Client: The target is the carrier domain of the non-reducing polyketide synthase Preu6 from Preussia isomera: NDIGPVLKSLISNYTGLIEEDVSEDSPLVDLGLDSLSSVEFASEIGTKFGVTLDADTVGDLTLHSLCQRLSGTSNVVSQKM

The starting design is a 71-residue minibinder: PSEREEDERVVNALEAYAKRQGKGVAAVRDARRIYREKPPSSAEYKRAERAMKILAEMYKAEGFDVEAHLQ

In silico complex, binder last:
């Protein structure tokens, strides 16, 4: 699906790595996502995918686990909000 | 009030909330460190300000009002 390429691009932007260096199985903190970038990254994921991530734990995720989480999330059409 | 004074007020309020919720604590601690160690004109300082504004907006969506906490 097109989620994986979007996530890789976002990870590249917030870590400073080129996309070829973004390993699917490396925790984001190990790719260079720091505490401040984690806040920004979590916010953008919320904006683009409607999923709330915790900035303290996002660095422990990987591209692979993010893809799984976001691919498994149905877009819940709000019945009210 | 100076930019640094306002930044310090915001970080103090956010830290209290972040510690209770167990989220955003590392970012708040790093921002406080940057505010004390870097000049306000530095890119690193400005990045910390941006991150703290984002975090404050996220907390406000959860029902935390930084201004009310300071009073």
């Amino acid at each position: 699906n097109d989620i994986g390429p979007v996530l890789k691009s976002l990870i590249s932007n917030y870590t400073g790595l080129i996309e070829e260096d973004v390993s699917e199985d490396s925790p984001l903190v190990d790719l260079g996502l720091d505490s401040l970038s984690s806040v920004e990254f979590a916010s953008e994921i919320g904006t683009k995918f409607g999923v709330t991530l915790d900035a303290d734990t996002v660095g422990d995720l990987t591209l692979h686990s993010l893809c799984q989480r976001l691919s498994g999330t149905s877009n819940v059409v709000s019945q009210k909000m | 009030p100076s930019e640094r004074e306002e930044d310090e007020r915001v970080v103090n309020a956010l830290e209290a909330y972040a510690k209770r919720q167990g989220k955003g604590v590392a970012a708040v601690r790093d921002a406080r460190r940057i505010y004390r160690e870097k000049p306000p004109s530095s890119a690193e300082y400005k990045r910390a300000e941006r991150a703290m504004k984002i975090l404050a907006e996220m907390y406000k969506a959860e029902g935390f009002d930084v201004e009310a906490h300071l009073q």

Where do they meet?

Consultant: The site centres on a helical stretch of the target, from S35 to S43, where hydrophobic L36 and V39 sit among serines and acidic E40. Nearby target loops add D34 and D56. All structures here are modelled, and every verdict on binding is a prediction computed from them, with nothing measured. Each variant is compared with the baseline, the best design so far.

Client: Binder loop residue K23 rests against target D54, and A27 in helix 2 against target S35. Would K23R with A27R strengthen the predicted grip?

Consultant: No, predicted binding stays roughly where it was, so neither is kept. Both arginines form salt bridges with target D56. R27 also touches target V39 and hydrogen-bonds to S38 and the backbone of S35 and A55, while binder M58 meets target S43. The added contacts bring no net gain.

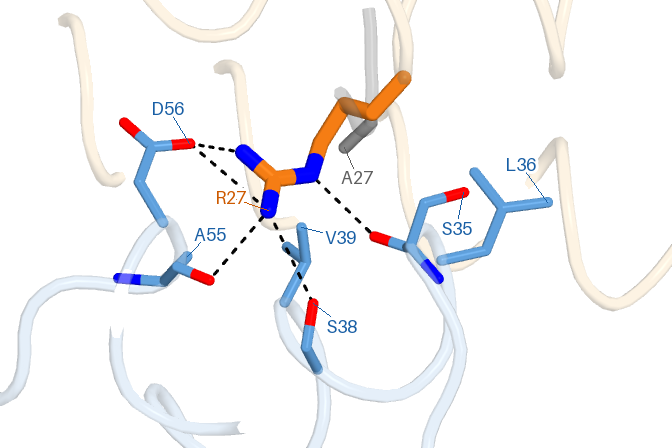
A27R is shown near target S35, L36, S38, V39, A55 and D56, with the old side chain gray, the new one orange and target residues blue. Each close-up shows one of several predicted models, with close polar atoms joined by dashes; some don't hold up in repeat predictions, and the text doesn't count them.

Client: A48 in binder helix 3 only grazes target L36. What does A48F do to predicted affinity?

Consultant: It reduces it, and A48 stays. The model finds no reliable placement for this variant, so its contacts are unknown. Possibly there is too little room for an aromatic ring.

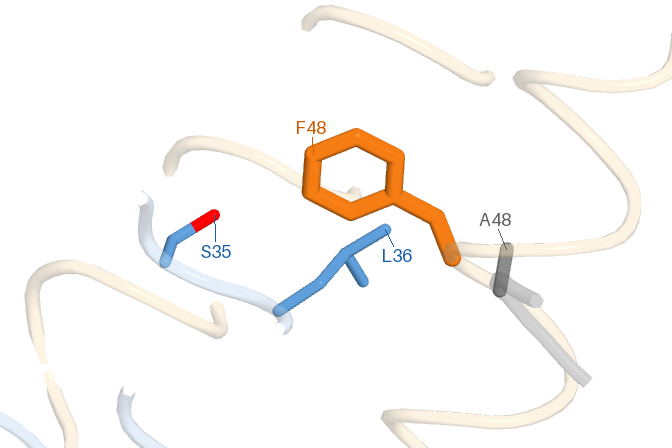
A48F is shown with target S35 and L36.

Client: R50, also in helix 3, hardly reaches target E40. Is this binder improved by R50W?

Consultant: It appears not; the prediction is about the same, and R50 remains. The tryptophan does lie against target E40, but covering a charged side chain may be worth little.

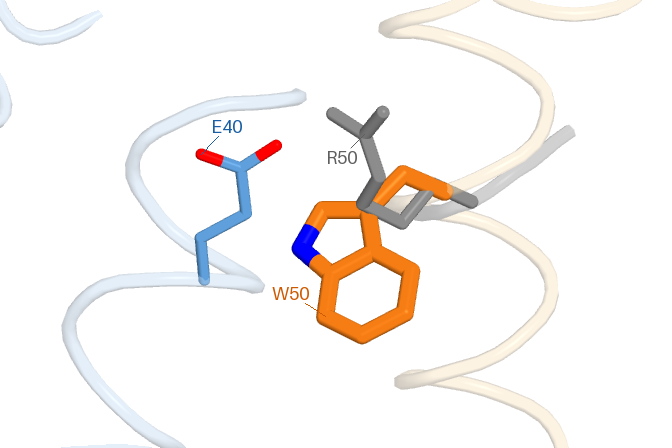
R50W is shown beside target E40.

Client: Given those faint contacts, A48 with target L36 and R50 with target E40, would A48L plus R50N tighten the modelled grip?

Consultant: No, the predicted grip is far weaker, with no dependable pose, and both are dropped. Crowding at position 48 would fit the A48F result, but the pair leaves the blame unassigned.

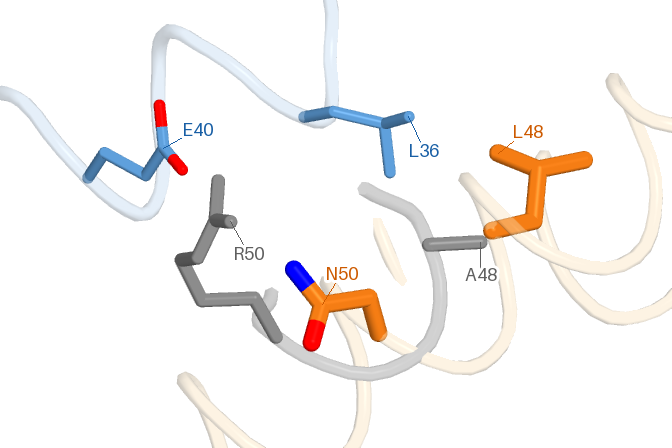
R50N and A48L are shown with target L36 and E40.

Client: What does R50E do to computed affinity, reversing the charge at the fringe of target E40?

Consultant: It leaves the prediction essentially alone, so the baseline stands. The glutamate also just brushes E40. Since arginine, tryptophan and glutamate fare alike, binder position 50 probably contributes little.

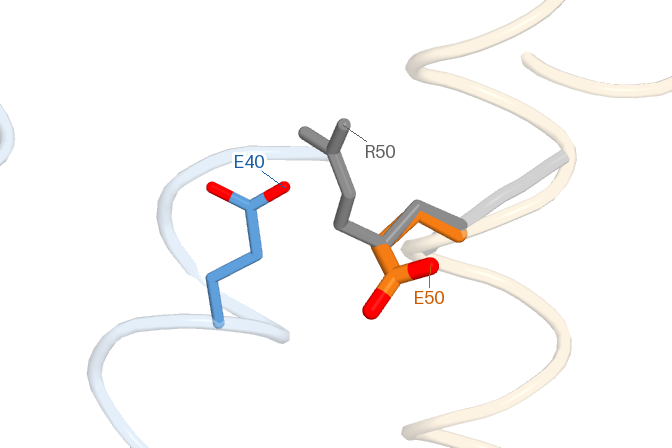
R50E is shown beside target E40.

Client: Binder loop residue G24 has a backbone hydrogen bond to target D56. Is the design improved by G24Y?

Consultant: It appears not; predicted binding is similar, and G24 stays. Tyrosine keeps that bond and leans on target A55 and D56. However, binder R47 loses its salt bridge to target D34, and binder L55 leaves target V39. The gains and losses may cancel.

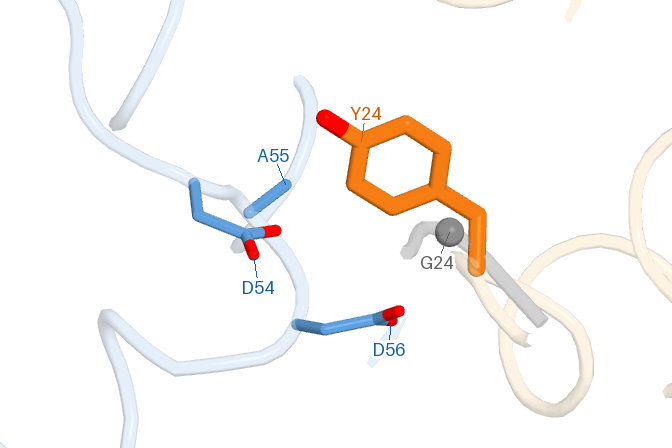
G24Y is shown with target D54, A55 and D56.

Client: I54 in binder helix 3 sits against target V39 and E40. Would I54R strengthen predicted binding?

Consultant: No, it stays near the baseline in the model, and the mutation is set aside. The arginine contacts target S43 instead. No salt bridge to E40 appears, so a nearby opposite charge does not guarantee pairing.

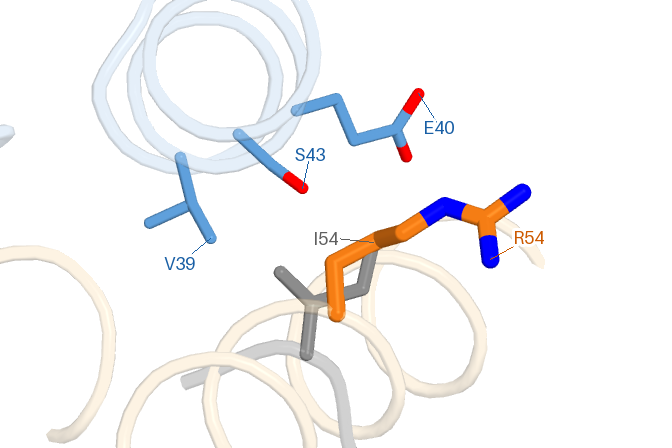
I54R is shown with target V39, E40 and S43.

Client: D30 in binder helix 2 hydrogen-bonds to target S35. What does D30Q do to expected affinity?

Consultant: It leaves it about level, so D30 is retained. Glutamine touches target D34 and L36, and hydrogen-bonds to D34 and the backbone of S35 and L36. Binder R47 loses its salt bridge with D34, which may offset those additions.

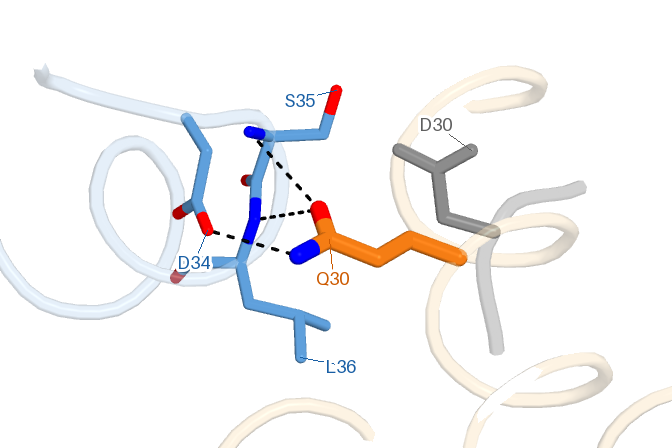
D30Q is shown with target D34, S35 and L36.

Client: M52 in helix 3 has only a glancing contact with target L36. Is the binder improved by M52I?

Consultant: It appears not; the prediction hardly moves, and M52 stays. Isoleucine makes no consistent target contact, and binder L55 slips off target V39. Position 52 seems peripheral to the interface.

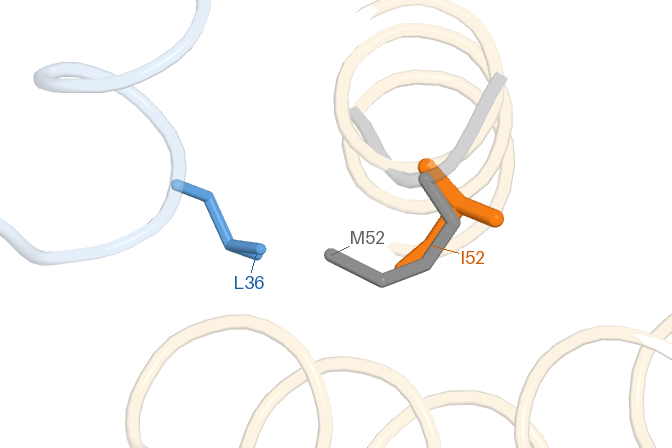
M52I is shown near target L36.

Client: Would I54N strengthen the predicted grip, putting a small polar residue where isoleucine meets target V39 and E40?

Consultant: No, computed binding is roughly unchanged, and I54 remains. The asparagine and binder M58 both touch target S43, while binder R50 settles against target E40. As with I54R, other contacts may make up for the missing isoleucine.

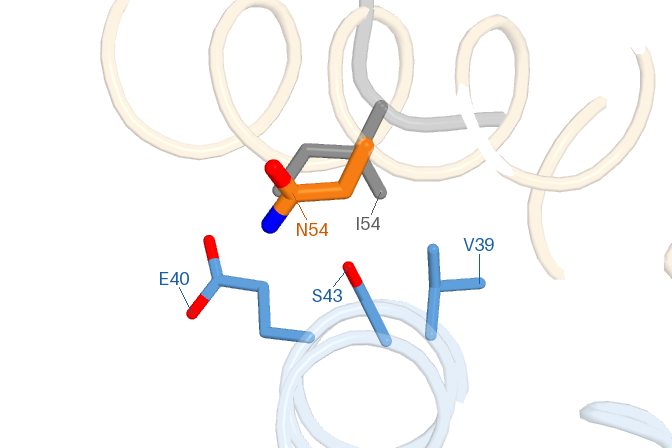
I54N is shown with target V39, E40 and S43.

Client: L55 in binder helix 3 rests on target V39. What does L55F do to modelled affinity?

Consultant: It reduces it, so leucine stays. No trustworthy pose emerges. Both residues are hydrophobic, which suggests that the larger, rigid ring is a poor fit in shape.

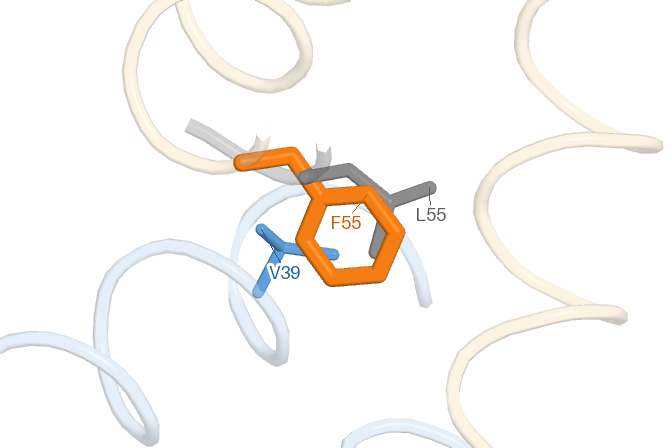
L55F is shown beside target V39.

Client: A51 in helix 3 lies against target L36. Is this binder improved by A51V?

Consultant: It appears so; predicted binding improves, and A51V enters the baseline. Valine keeps target L36 and also reaches V39 and E40, while binder I54 gives up its E40 contact. Its added methyl groups probably fill a small gap against the target helix, burying more hydrophobic surface.

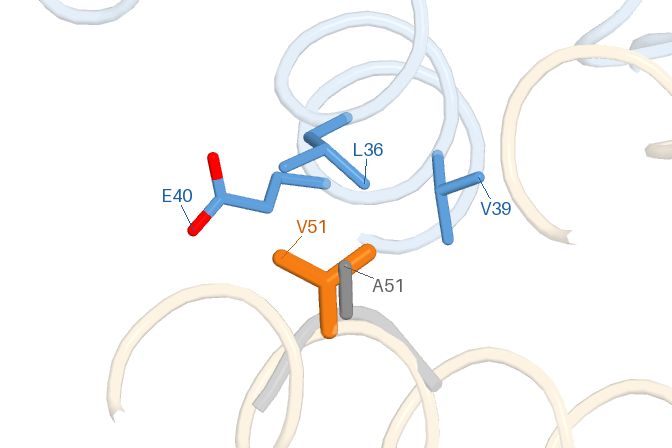
A51V is shown with target L36, V39 and E40.

Client: With V51 in place, binder A27 still touches target S35. Would A27R alone strengthen the modelled grip?

Consultant: Yes, it strengthens predicted binding and is carried forward. Arginine lies along target S35, A55 and D56, hydrogen-bonding to the A55 backbone and forming a salt bridge with D56. Binder M58 gains target V39, though binder R47 loses its bonds to target D34 and S37. Charge pairing may help here, but A27R with K23R brings no gain in the starting design, so any benefit seems to depend on context.

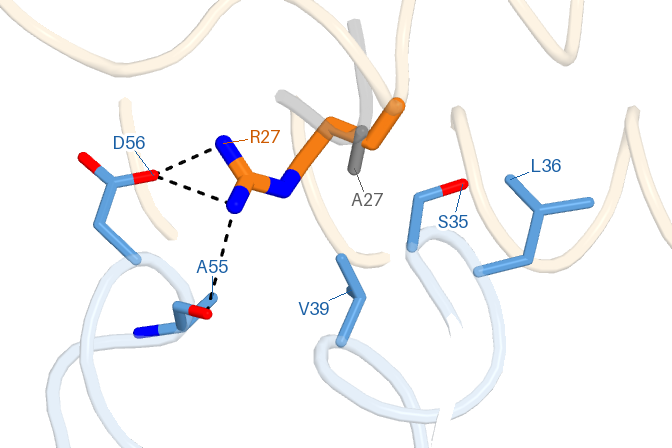
A27R is shown with target S35, L36, V39, A55 and D56.

Client: Binder K23 now only skims target D56. What does K23T do to predicted affinity?

Consultant: It reduces it, and K23 stays. Threonine skims D56 too, and binder R47 regains its salt bridge with target D34. These contacts do not explain the decline.

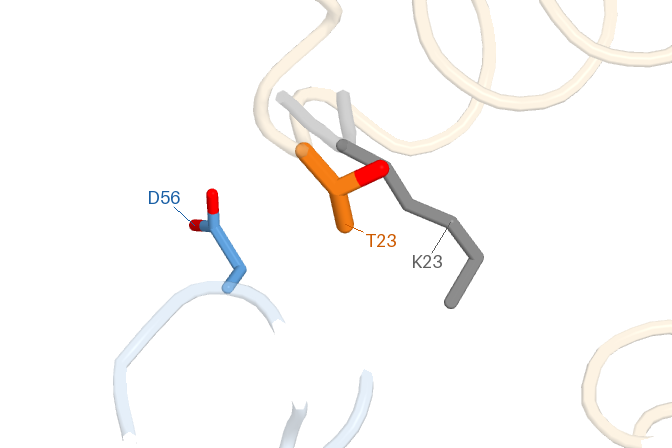
K23T is shown near target D56.

Client: G24 has its backbone bond to target D56, and M58 in binder helix 3 covers target V39, A42 and S43. Is the binder improved by G24D with M58F?

Consultant: It appears so; the prediction is better, and both join the baseline. Phenylalanine covers the same target residues, perhaps more snugly. D24 keeps the backbone bond and presses against D56 despite their like charges. Binder R27 adds hydrogen bonds to target S38 and the S35 backbone but loses its packing against D56. Neither mutation can be credited separately.

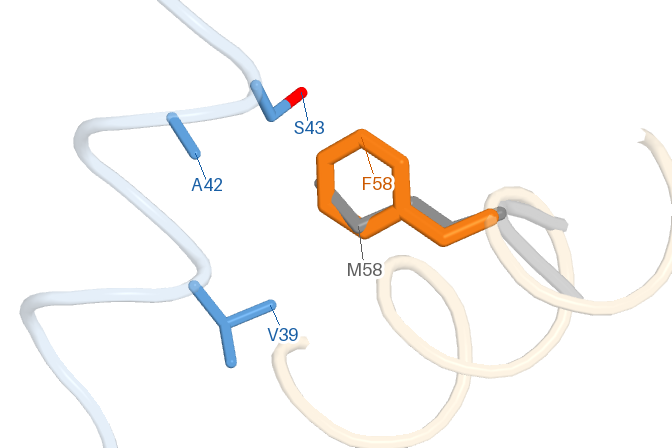
M58F is shown with target V39, A42 and S43.

Client: Binder K23 remains at the very edge of target D56. Would K23H strengthen the computed grip?

Consultant: No, it greatly weakens predicted binding and is discarded. Histidine has no stable target contact. Binder D24 loses its backbone bond to target D56, and V51 loses target E40, although binder R47 meets target S37 and R50 pairs with E40. Taken with K23T, this suggests that lysine supports the loop's position or offers useful positive charge near an acidic surface.

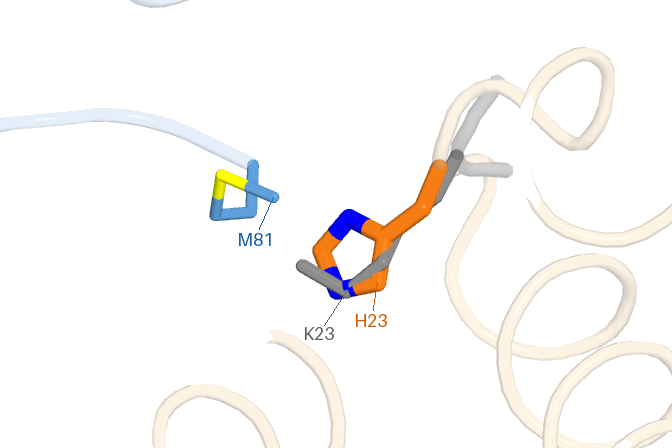
K23H is shown with target M81, the old binder laid onto the new pose.

Client: Binder D30 still hydrogen-bonds to target S35. What does D30H do to expected affinity?

Consultant: It reduces it sharply in the model, so D30 stays. Histidine keeps that bond and touches target L36, while binder K23 pairs with target D56 and R47 bonds to target S37. But the backbone hydrogen bonds linking binder D24 to target D56 and binder R27 to target S35 disappear. The ring may shift the binder in a way that flexible glutamine, tolerated in the starting design, does not.

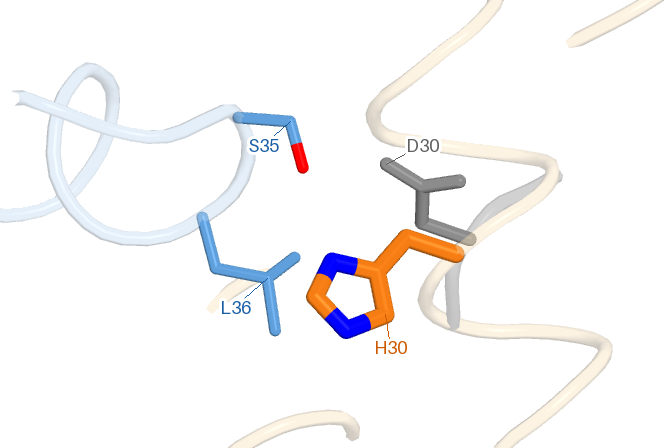
D30H is shown with target S35 and L36.

Client: Binder D24 touches and backbone-bonds to target D56, and V51 contacts target L36, V39 and E40. Is the design improved by D24N with V51M?

Consultant: It appears not; predicted binding is far worse, and neither is kept. The model cannot place this binder with confidence. Methionine may overfill the space that suits valine, but an effect of D24N cannot be excluded.

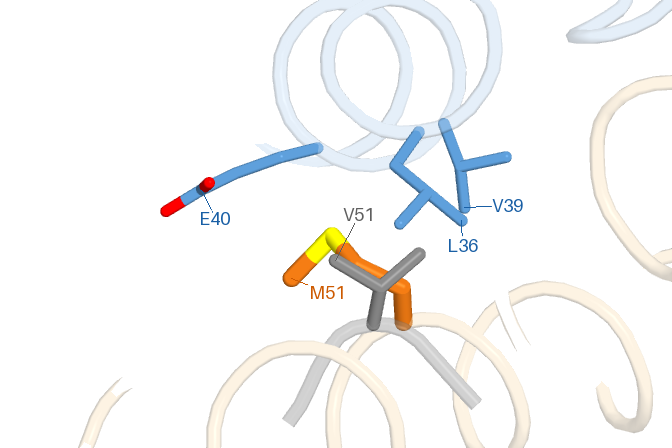
V51M is shown with target L36, V39 and E40.

Client: Binder R27 touches target S35, V39 and A55, hydrogen-bonds to S38 and the S35 and A55 backbone, and forms a salt bridge with D56. Would R27A strengthen the predicted grip?

Consultant: Yes, it strengthens predicted binding, so alanine returns to the baseline. It touches only target S35. Binder R47 regains its hydrogen bond to target S37, and binder D24's charge is no longer close to target D56. Arginine helps before G24D and M58F arrive, so perhaps removing it now lets the altered interface settle with less repulsion. A mutation is worth revisiting once its neighbours change.

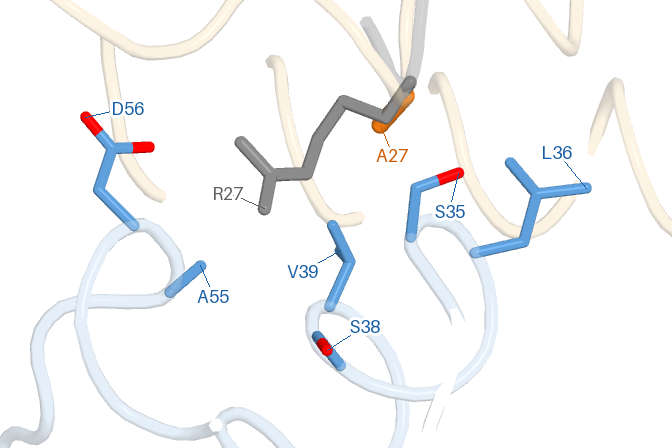
R27A is shown with target S35, L36, S38, V39, A55 and D56.

Client: Which design is best overall?

Consultant: The one carrying G24D, A51V and M58F. It is predicted to bind far better than the start, with a confidently modelled interface: PSEREEDERVVNALEAYAKRQGKDVAAVRDARRIYREKPPSSAEYKRAERVMKILAEFYKAEGFDVEAHLQ

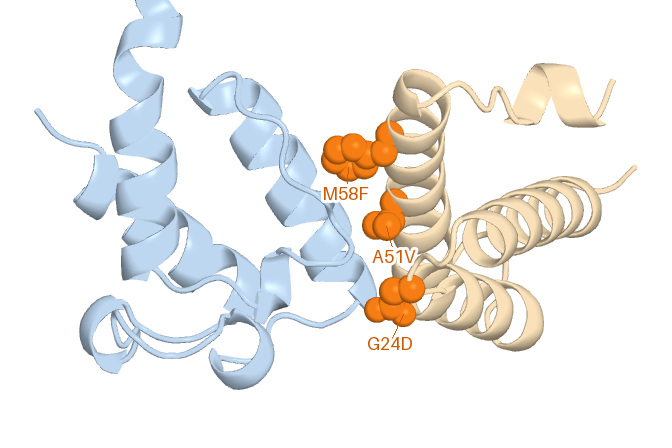
The whole final complex is shown with the target pale blue, the binder pale orange and the side chains that differ from the start as orange spheres.

Client: What does this target want from a binder?

Consultant: The predictions favor a closely fitted hydrophobic face on binder helix 3, centred on target V39. V51 covers target L36, V39 and E40, and L55 adds to the V39 contact. I54 meets target V39 and S43, though that position tolerates polar replacements in the starting design. F58, favored together with D24, covers target V39, A42 and S43.

Polar contacts surround that face. Binder D24 makes a backbone bond to target D56, binder D30 bonds to target S35, and binder R47 bonds to target S37 and pairs with E40. In this setting the predictions prefer a small alanine at 27 and lysine at 23.

They disfavor threonine or histidine at binder position 23, histidine at 30, and phenylalanine at 48 or 55. Leucine at 48 and methionine at 51 are suspect too, though each appears only alongside another mutation. Overall, they favor side chains sized to the available space over ones that merely add contacts.